Editing a minibinder against a polyhydroxyalkanoic acid system protein

A leucine near the beginning of a target helix stands out in this site, because both helices of the starting 73-residue minibinder met it. The target was a polyhydroxyalkanoic acid system family protein from Metallibacterium sp., possibly a single domain of it. All structures and binding outcomes described here were computed, not measured.

Target sequence: MPTIDISRVHSLPAPQARATIDQVAAALRTRFALQTAWQGDVLHFRRGGVEGGITLEVGQVHIHAELGLLLGFMQPTIEAEIRRQLDQHFGAAI

Starting binder: NKFEREFIELVRRLEEDLEFMQFLVEQEFKEAGLENSEAKKAAKKRLEELFFEKLRKEAKKLIEKFEEEEEKQ

Structure prediction before any mutation:
Amino acid sequence: MPTIDISRVHSLPAPQARATIDQVAAALRTRFALQTAWQGDVLHFRRGGVEGGITLEVGQVHIHAELGLLLGFMQPTIEAEIRRQLDQHFGAAI
Amino acid sequence: NKFEREFIELVRRLEEDLEFMQFLVEQEFKEAGLENSEAKKAAKKRLEELFFEKLRKEAKKLIEKFEEEEEKQ
């Protein structure tokens, strides 16, 4: 099963990091037509073909996604968009 | 039967994958201003070809799985 694991270090206080995750999620919802919901410190997302979550951690954010079997061909494209959104909202890698 | 249910589920999952890929292709071409292009049509046709190729491979694995289970009966 194809998987995406992306971590991003940040220096934001937890409330600001959570608000920033909401902004990333909003962009990904529009781009990928996802459904999202928070459960604790994890913002879960899903649609046919992909599901995963964005985990709020101390000093970093981690995105895990599992892709459907056919979506391996699109994995680089999907990863690039996720990284673009992280760069845009959390700033360039620190 | 169990094989038929697993095969139907395999097709459903692959169809969801195809629909997502087609959605992404449509967005990419729309943003590039190529929504009515022959390149978009070719890309979507290629996705359907990949779907059938993957379905054939996965169906073969499913058939082999059930043949092995029958031999162990």

That leucine, target L70, lay in a hydrophobic patch with L69, L71, F73 and M74. On binder helix 1, D17 hydrogen-bonded to the backbone of target L69 and L70, while F20, M21, F23 and L24 covered the surface from this patch to target F32. Binder E31 formed a salt bridge with target R31. From binder helix 2, L50, F51, K54 and E58 lined the patch. Each round edited the best design so far, called the incumbent.

Round 1. E28Q/K30R/K54L increased predicted affinity. On helix 2, L54 kept the lysine's contacts with target L69 and L70, plausibly suiting them better because it carries no charge. On helix 1, Q28 gained a marginal contact with target T77, R30 stayed off the interface, and the unedited Q27 gained a hydrogen bond to the backbone of target R31. The contributions could not be separated, and all three edits were carried forward.

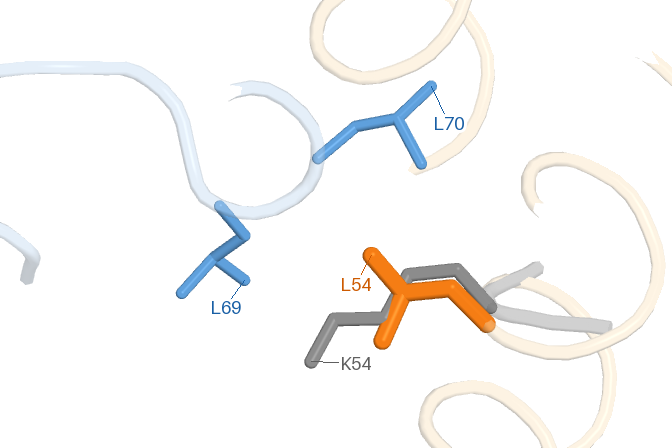
Binder K54L beside target L69 and L70, with the old side chain gray, the new one orange and target residues blue. Dashes in these pictures mark polar contacts in a single prediction; the text goes by what most predictions agree on, which may be fewer bonds.

Round 2. E19Y/F51W/E58I had a large negative predicted effect. The variant could not be placed reliably on the target. In the incumbent, E19 had grazed target R47, F51 had rested against target L70, and E58 against target L69. Tryptophan may have been too bulky at 51, but there were no dependable new contacts to check this against.

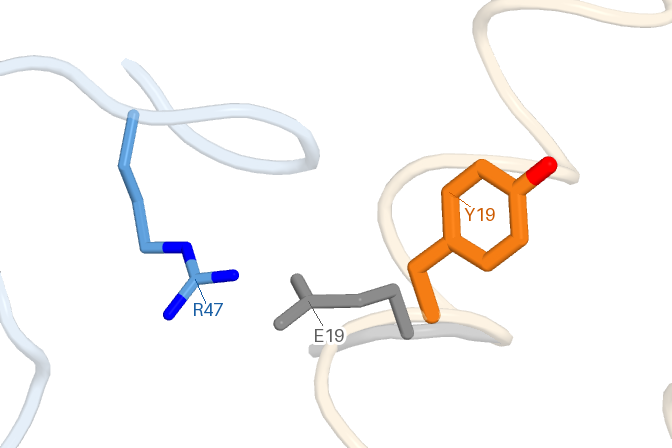
Binder E19Y near target R47, with the variant laid onto the earlier design's pose.

Round 3. With E31D/F51H/K65R, predicted affinity decreased sharply. D31 preserved the salt bridge to target R31, and position 65 made no steady contact before or after. H51 lost the phenylalanine's contact with target L70, while binder L54 and E58 both came away from target L69. This suggested that the more polar ring had loosened helix 2 from the leucine patch.

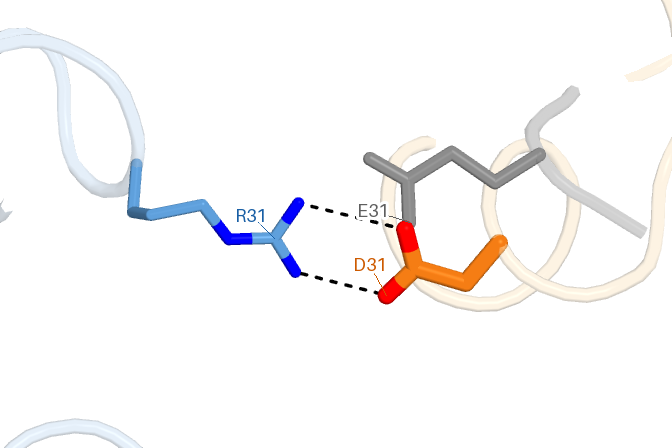
Binder E31D and target R31.

Round 4. F29A/E31D left predicted affinity about the same. Neither residue at helix 1 position 29 engaged the target, and D31 again paired with target R31. The flexible arginine apparently accommodated a shorter acid, which made E31D an unlikely cause of the loss in round 3. Neither edit was kept.

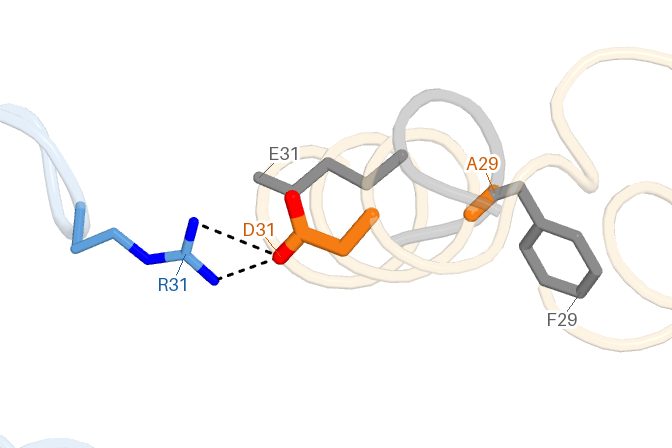
Binder E31D and F29A, shown with target R31.

Round 5. The predicted effect of D17E/F51N was strongly negative. E17 retained the aspartate's contacts and added a hydrogen bond to the backbone of target L71, and N51 still met target L70, so the contacts did not explain the result. A longer acid might have been strained, or a polar amide might have been a poor cover for leucine.

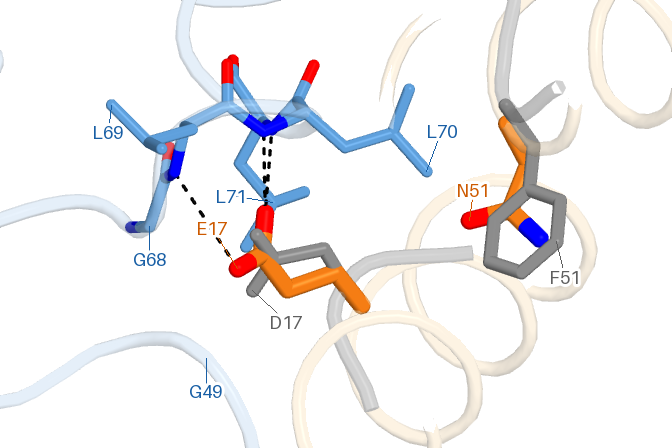
Binder D17E and F51N with target G49, G68, L69, L70 and L71.

Round 6. Q27W/L54I decreased predicted affinity. Binder Q27 had hydrogen-bonded to target R31, including its backbone, whereas W27 lay against target R31 and E81 without those bonds. On helix 2, I54 kept target L70 but exchanged target L69 for F73. Either the lost hydrogen bonds or the shifted packing of the β-branched side chain could have been responsible.

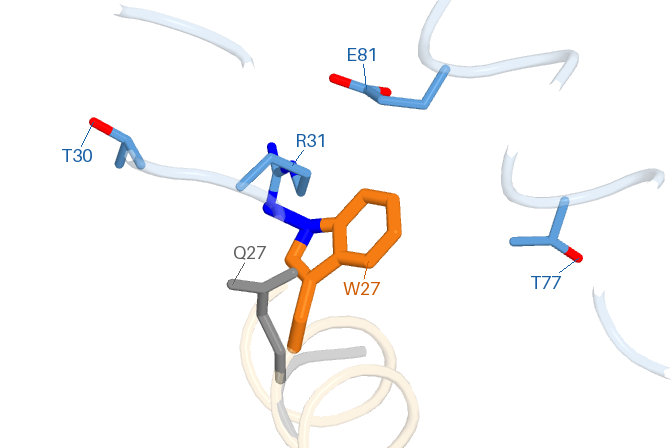
Binder Q27W among target T30, R31, T77 and E81.

Round 7. For E16D/F20L/L47A, the predicted effect was negative. E16 had sat against target G48, while the shorter D16 only brushed that loop. L20 reached the same target residues as phenylalanine, and position 47 on helix 2 remained out of contact. Binder F23 lost target F32 and A33, and Q27 lost its backbone bond to target R31, although Q28 gained contacts with target M74 and T77. Helix 1 seemed to have settled differently, with no single edit identifiable as the cause.

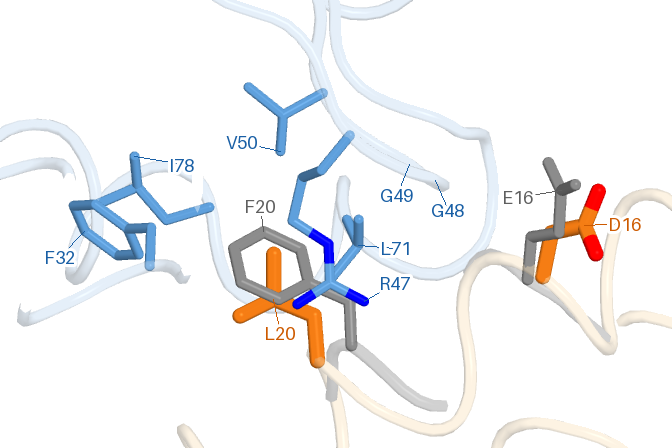
Binder F20L and E16D with target residues including F32, R47, G48 and L71.

Round 8. Predicted affinity increased with E15K/F20L/L24I. Position 15 had no steady contact in either form. L20 held target F32, R47 and L71 but gave up V50, and I24 held target F32 and M74 but gave up I78. The aliphatic pair may have fitted more comfortably despite reaching less of the target. The result also suggested that F20L alone did not account for round 7. This variant became the incumbent.

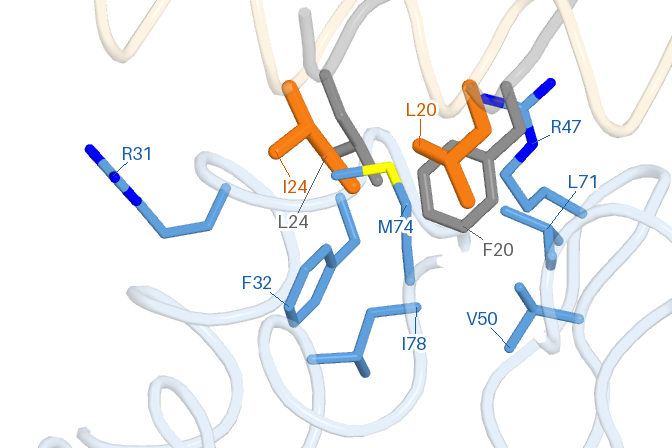
Binder F20L and L24I with target residues including F32, R47, V50, L71, M74 and I78.

Round 9. I8R/F52D had a positive predicted effect. Neither position 8 on helix 1 nor position 52 on helix 2 touched the target steadily, before or after, so the contacts offered no explanation. Replacing hydrophobic side chains outside the interface with charged ones may have favored the binder's own fold. Both edits were carried forward.

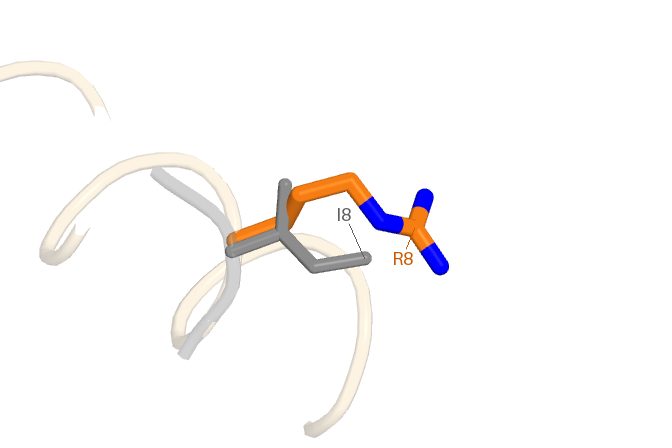
Binder I8R, with no target residue close enough to be drawn.

Round 10. L14Y/I24H produced a large decrease in predicted affinity, and no reliable binding arrangement emerged. On helix 1, L14 had only skimmed target L70, while I24 had sat against target F32 and M74. Burying a polar histidine between those nonpolar side chains would probably be costly, though the larger tyrosine could also have interfered.

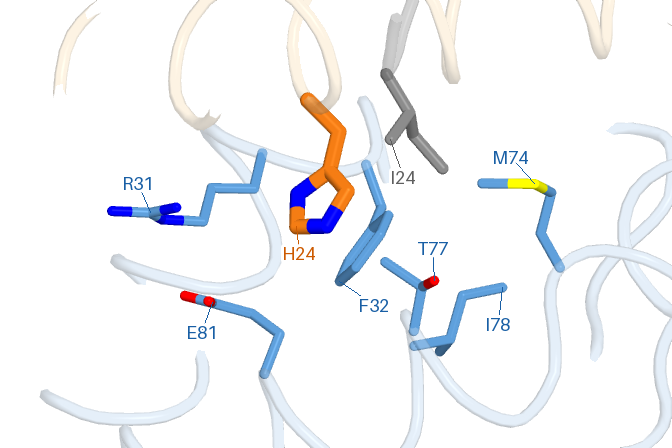
Binder I24H with target residues including F32, M74 and I78.

Round 11. After F23L/Q27N/F51H, predicted affinity decreased steeply. L23 kept target F32 but not A33, and N27 kept only the backbone bond to target R31. As in round 3, H51 left target L70, and binder L54 and E58 left target L69. Binder M21 lost target L70 as well. New contacts, including a salt bridge from binder E19 to target R47, did not compensate. The repeated pattern cast suspicion on F51H.

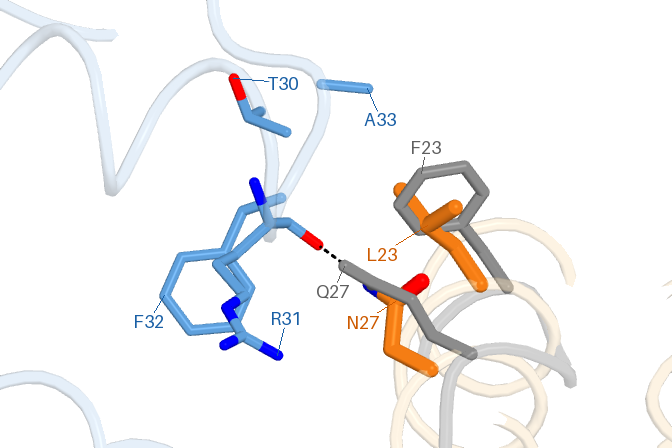
Binder F23L and Q27N beside target T30, R31, F32 and A33.

Round 12. F23L/E31D/F51H was strongly negative in its predicted effect. The modelled complex was too uncertain to show what became of the former contacts with target F32, A33, R31 and L70. Since E31D had been tolerated in round 4, replacing one or both phenylalanines was the likelier cause.

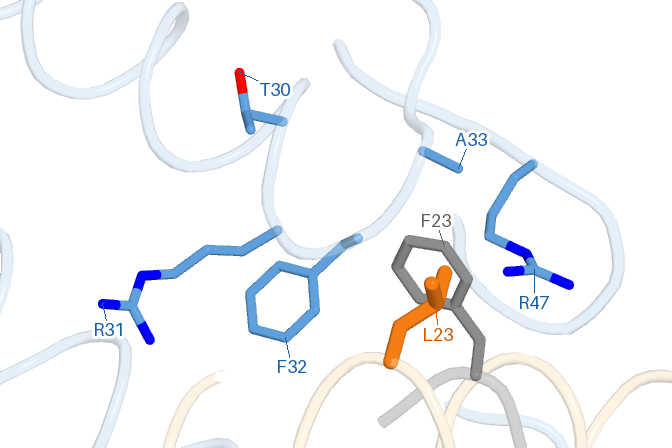
Binder F23L with target T30, R31, F32, A33 and R47.

Round 13. E16R/M21S/L54D greatly decreased predicted affinity and left the binder's placement unresolved. M21 had spanned target L70, L71 and M74, a surface that serine is too small and polar to cover. D54 would have put a charge where leucine had met target L69 and L70. E16 had made a backbone hydrogen bond with target R47, which an arginine might repel. Any of the three could have contributed.

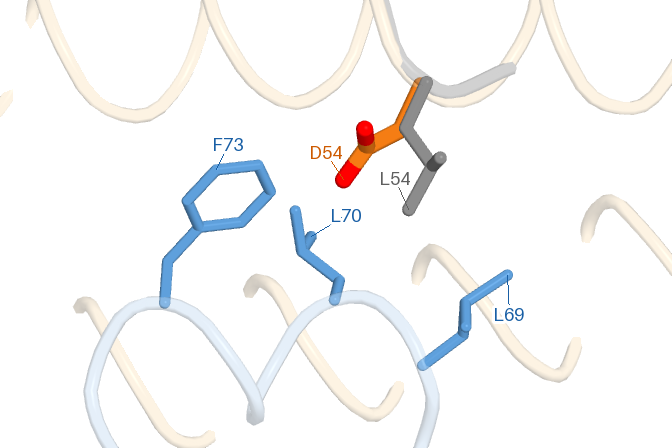
Binder L54D near target L69, L70 and F73, with the variant laid onto the earlier design's pose.

Round 14. The predicted effect of E16Q/F23M/L50F was large and negative. Q16 reproduced the glutamate's contacts with target R47 and G48, though without its charge. M23 retained target F32 but lost A33. On helix 2, L50 had leaned on target F73, whereas F50 merely grazed target L70. Poorer packing at 23 or 50 was plausible, as was weaker attraction to the target arginine.

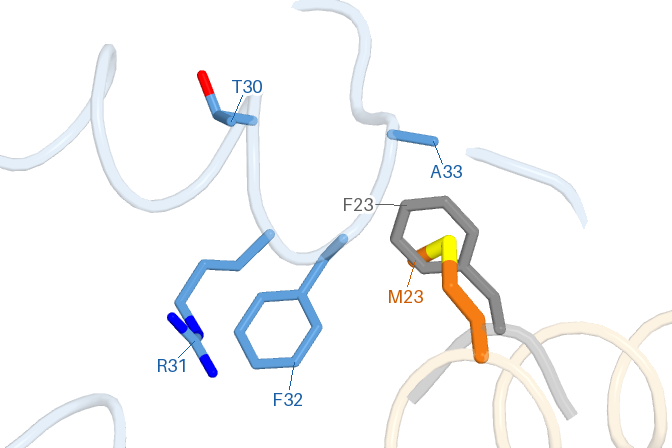
Binder F23M beside target T30, R31, F32 and A33.

Round 15. With I24M/L50I, predicted affinity decreased by a wide margin. M24 added target I78 to the existing F32 and M74 contacts, and I50 still met target F73. The visible loss was the bond from binder Q27 to the backbone of target R31. The longer methionine may have nudged helix 1, or isoleucine may have suited helix 2 less well, but the contacts hardly explained so large a change.

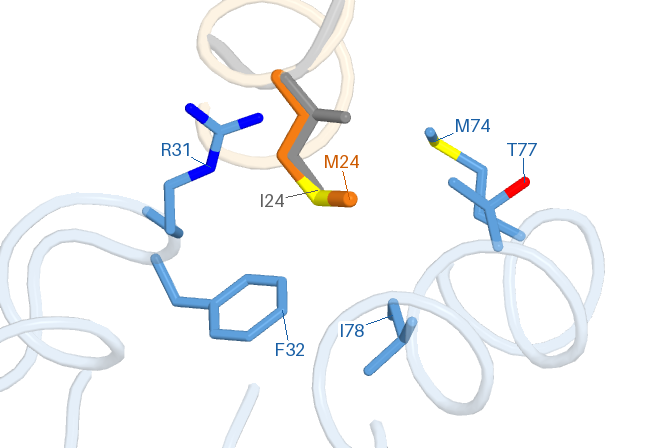
Binder I24M among target R31, F32, M74, T77 and I78.

Round 16. D17P/E19D/E31R had a strongly negative predicted effect, with no trustworthy model of the complex. D17 had bonded to the backbone of target L69 and L70, at a helix start where exposed amides welcome a carboxylate. Proline cannot provide that cap and tends to distort helices. Arginine at binder position 31 also replaced a salt bridge to target R31 with a like charge. E19 had been only lightly in touch with target R47, so its edit seemed the least likely cause.

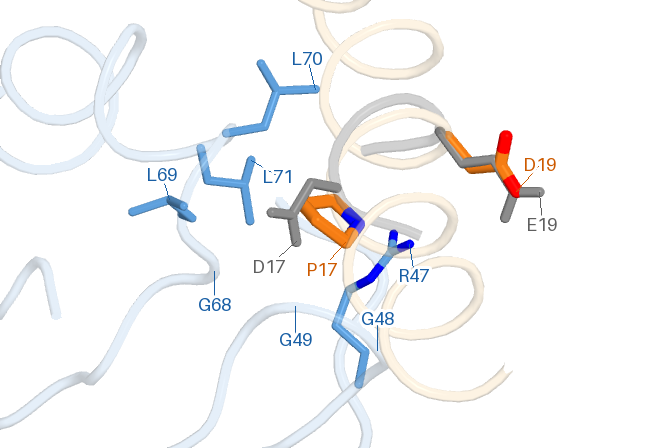
Binder D17P and E19D with target residues including R47, G68, L69, L70 and L71.

Round 17. Predicted affinity was essentially unchanged by F23L/Q27N/K45A. L23 kept target F32 and lost A33, N27 made only a glancing contact with target R31 in place of the hydrogen bond, and binder I24 gained target I78. Position 45 on helix 2 stayed clear of the target. Tolerance of F23L/Q27N here pointed to F51H as the main liability in round 11, and probably in round 12. The incumbent was retained.

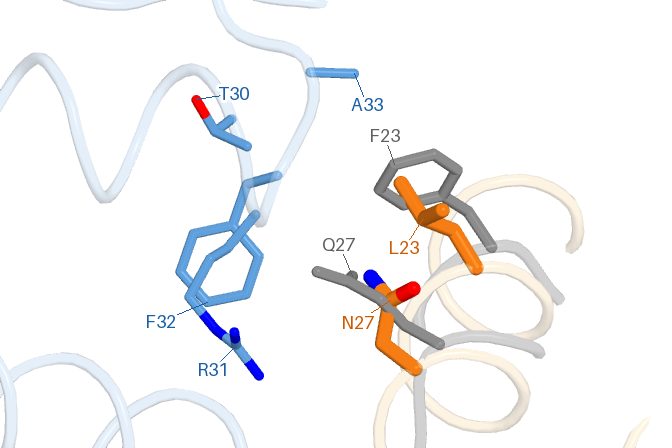
Binder F23L and Q27N, shown with target T30, R31, F32 and A33.

Round 18. D17S/F51I brought a large decrease in predicted affinity. The variant had no dependable position on the target. Serine lacks the charge and reach with which D17 had engaged the backbone of target L69 and L70, and isoleucine lacks the ring that F51 had laid against target L70. Both edits affected the same spot, so their effects could not be separated.

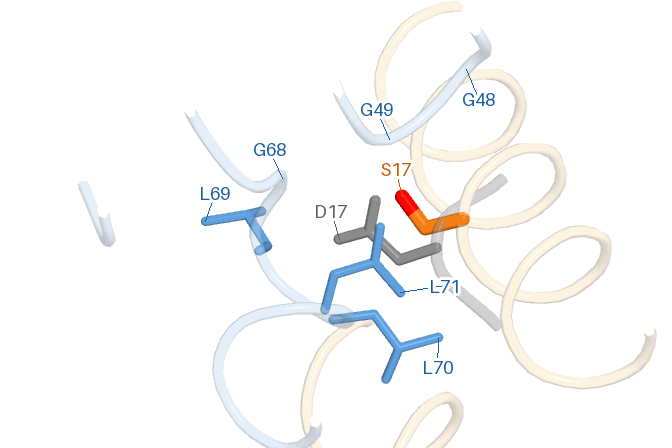
Binder D17S with target G48, G49, G68, L69, L70 and L71.

Round 19. E38P/F51H decreased predicted affinity. Position 38 on helix 2 made no steady contact either way. H51 stayed against target L70 this time, while binder E16 lost its backbone hydrogen bond with target R47. Histidine thus appeared a poorer partner for the leucine even when in contact, although an effect of proline on the helix could not be excluded.

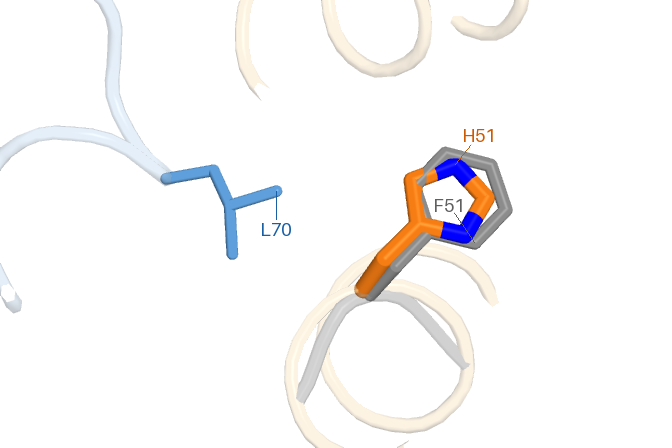
Binder F51H and target L70.

The best design overall was the incumbent from round 9, carrying I8R/E15K/F20L/L24I/E28Q/K30R/F52D/K54L. Its predicted affinity was far higher than that of the starting binder, and its interface was modelled with confidence.

Final binder: NKFEREFRELVRRLKEDLELMQFIVEQQFREAGLENSEAKKAAKKRLEELFDELLRKEAKKLIEKFEEEEEKQ

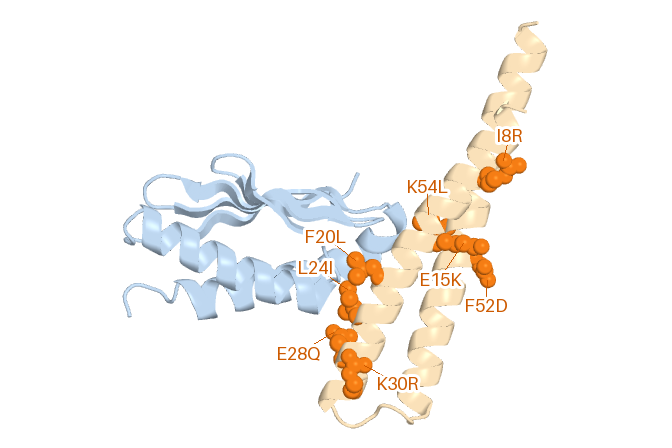
The whole final complex, with the target pale blue, the binder pale orange and side chains that differ from the start as orange spheres.

The predictions favored a binder that covered target L69, L70, L71, F73 and M74 with well-fitted nonpolar side chains: M21 on helix 1, and L50, F51 and L54 on helix 2. Every variant that replaced F51 fared worse, with the clearest evidence against histidine, though no edit was tested alone. Around target F32, the preferred binder combination was L20 and I24, with phenylalanine or leucine at 23. Shape seemed to matter as well as hydrophobicity, since variants with conservative swaps at 24, 50 or 54 also lost ground.

Among polar contacts, the predictions favored binder D17 capping the target helix at L69 and L70, an acid of either length at 31 opposite target R31, and E16 beside target R47 and G48. Glutamine or asparagine served at binder position 27. They disfavored variants that put polar or charged residues at 21, 24, 51 or 54, tryptophan at 27 or 51, or proline in a helix. Extra contacts did not guarantee higher predicted affinity, while exchanging two hydrophobic residues outside the interface for charged ones increased it.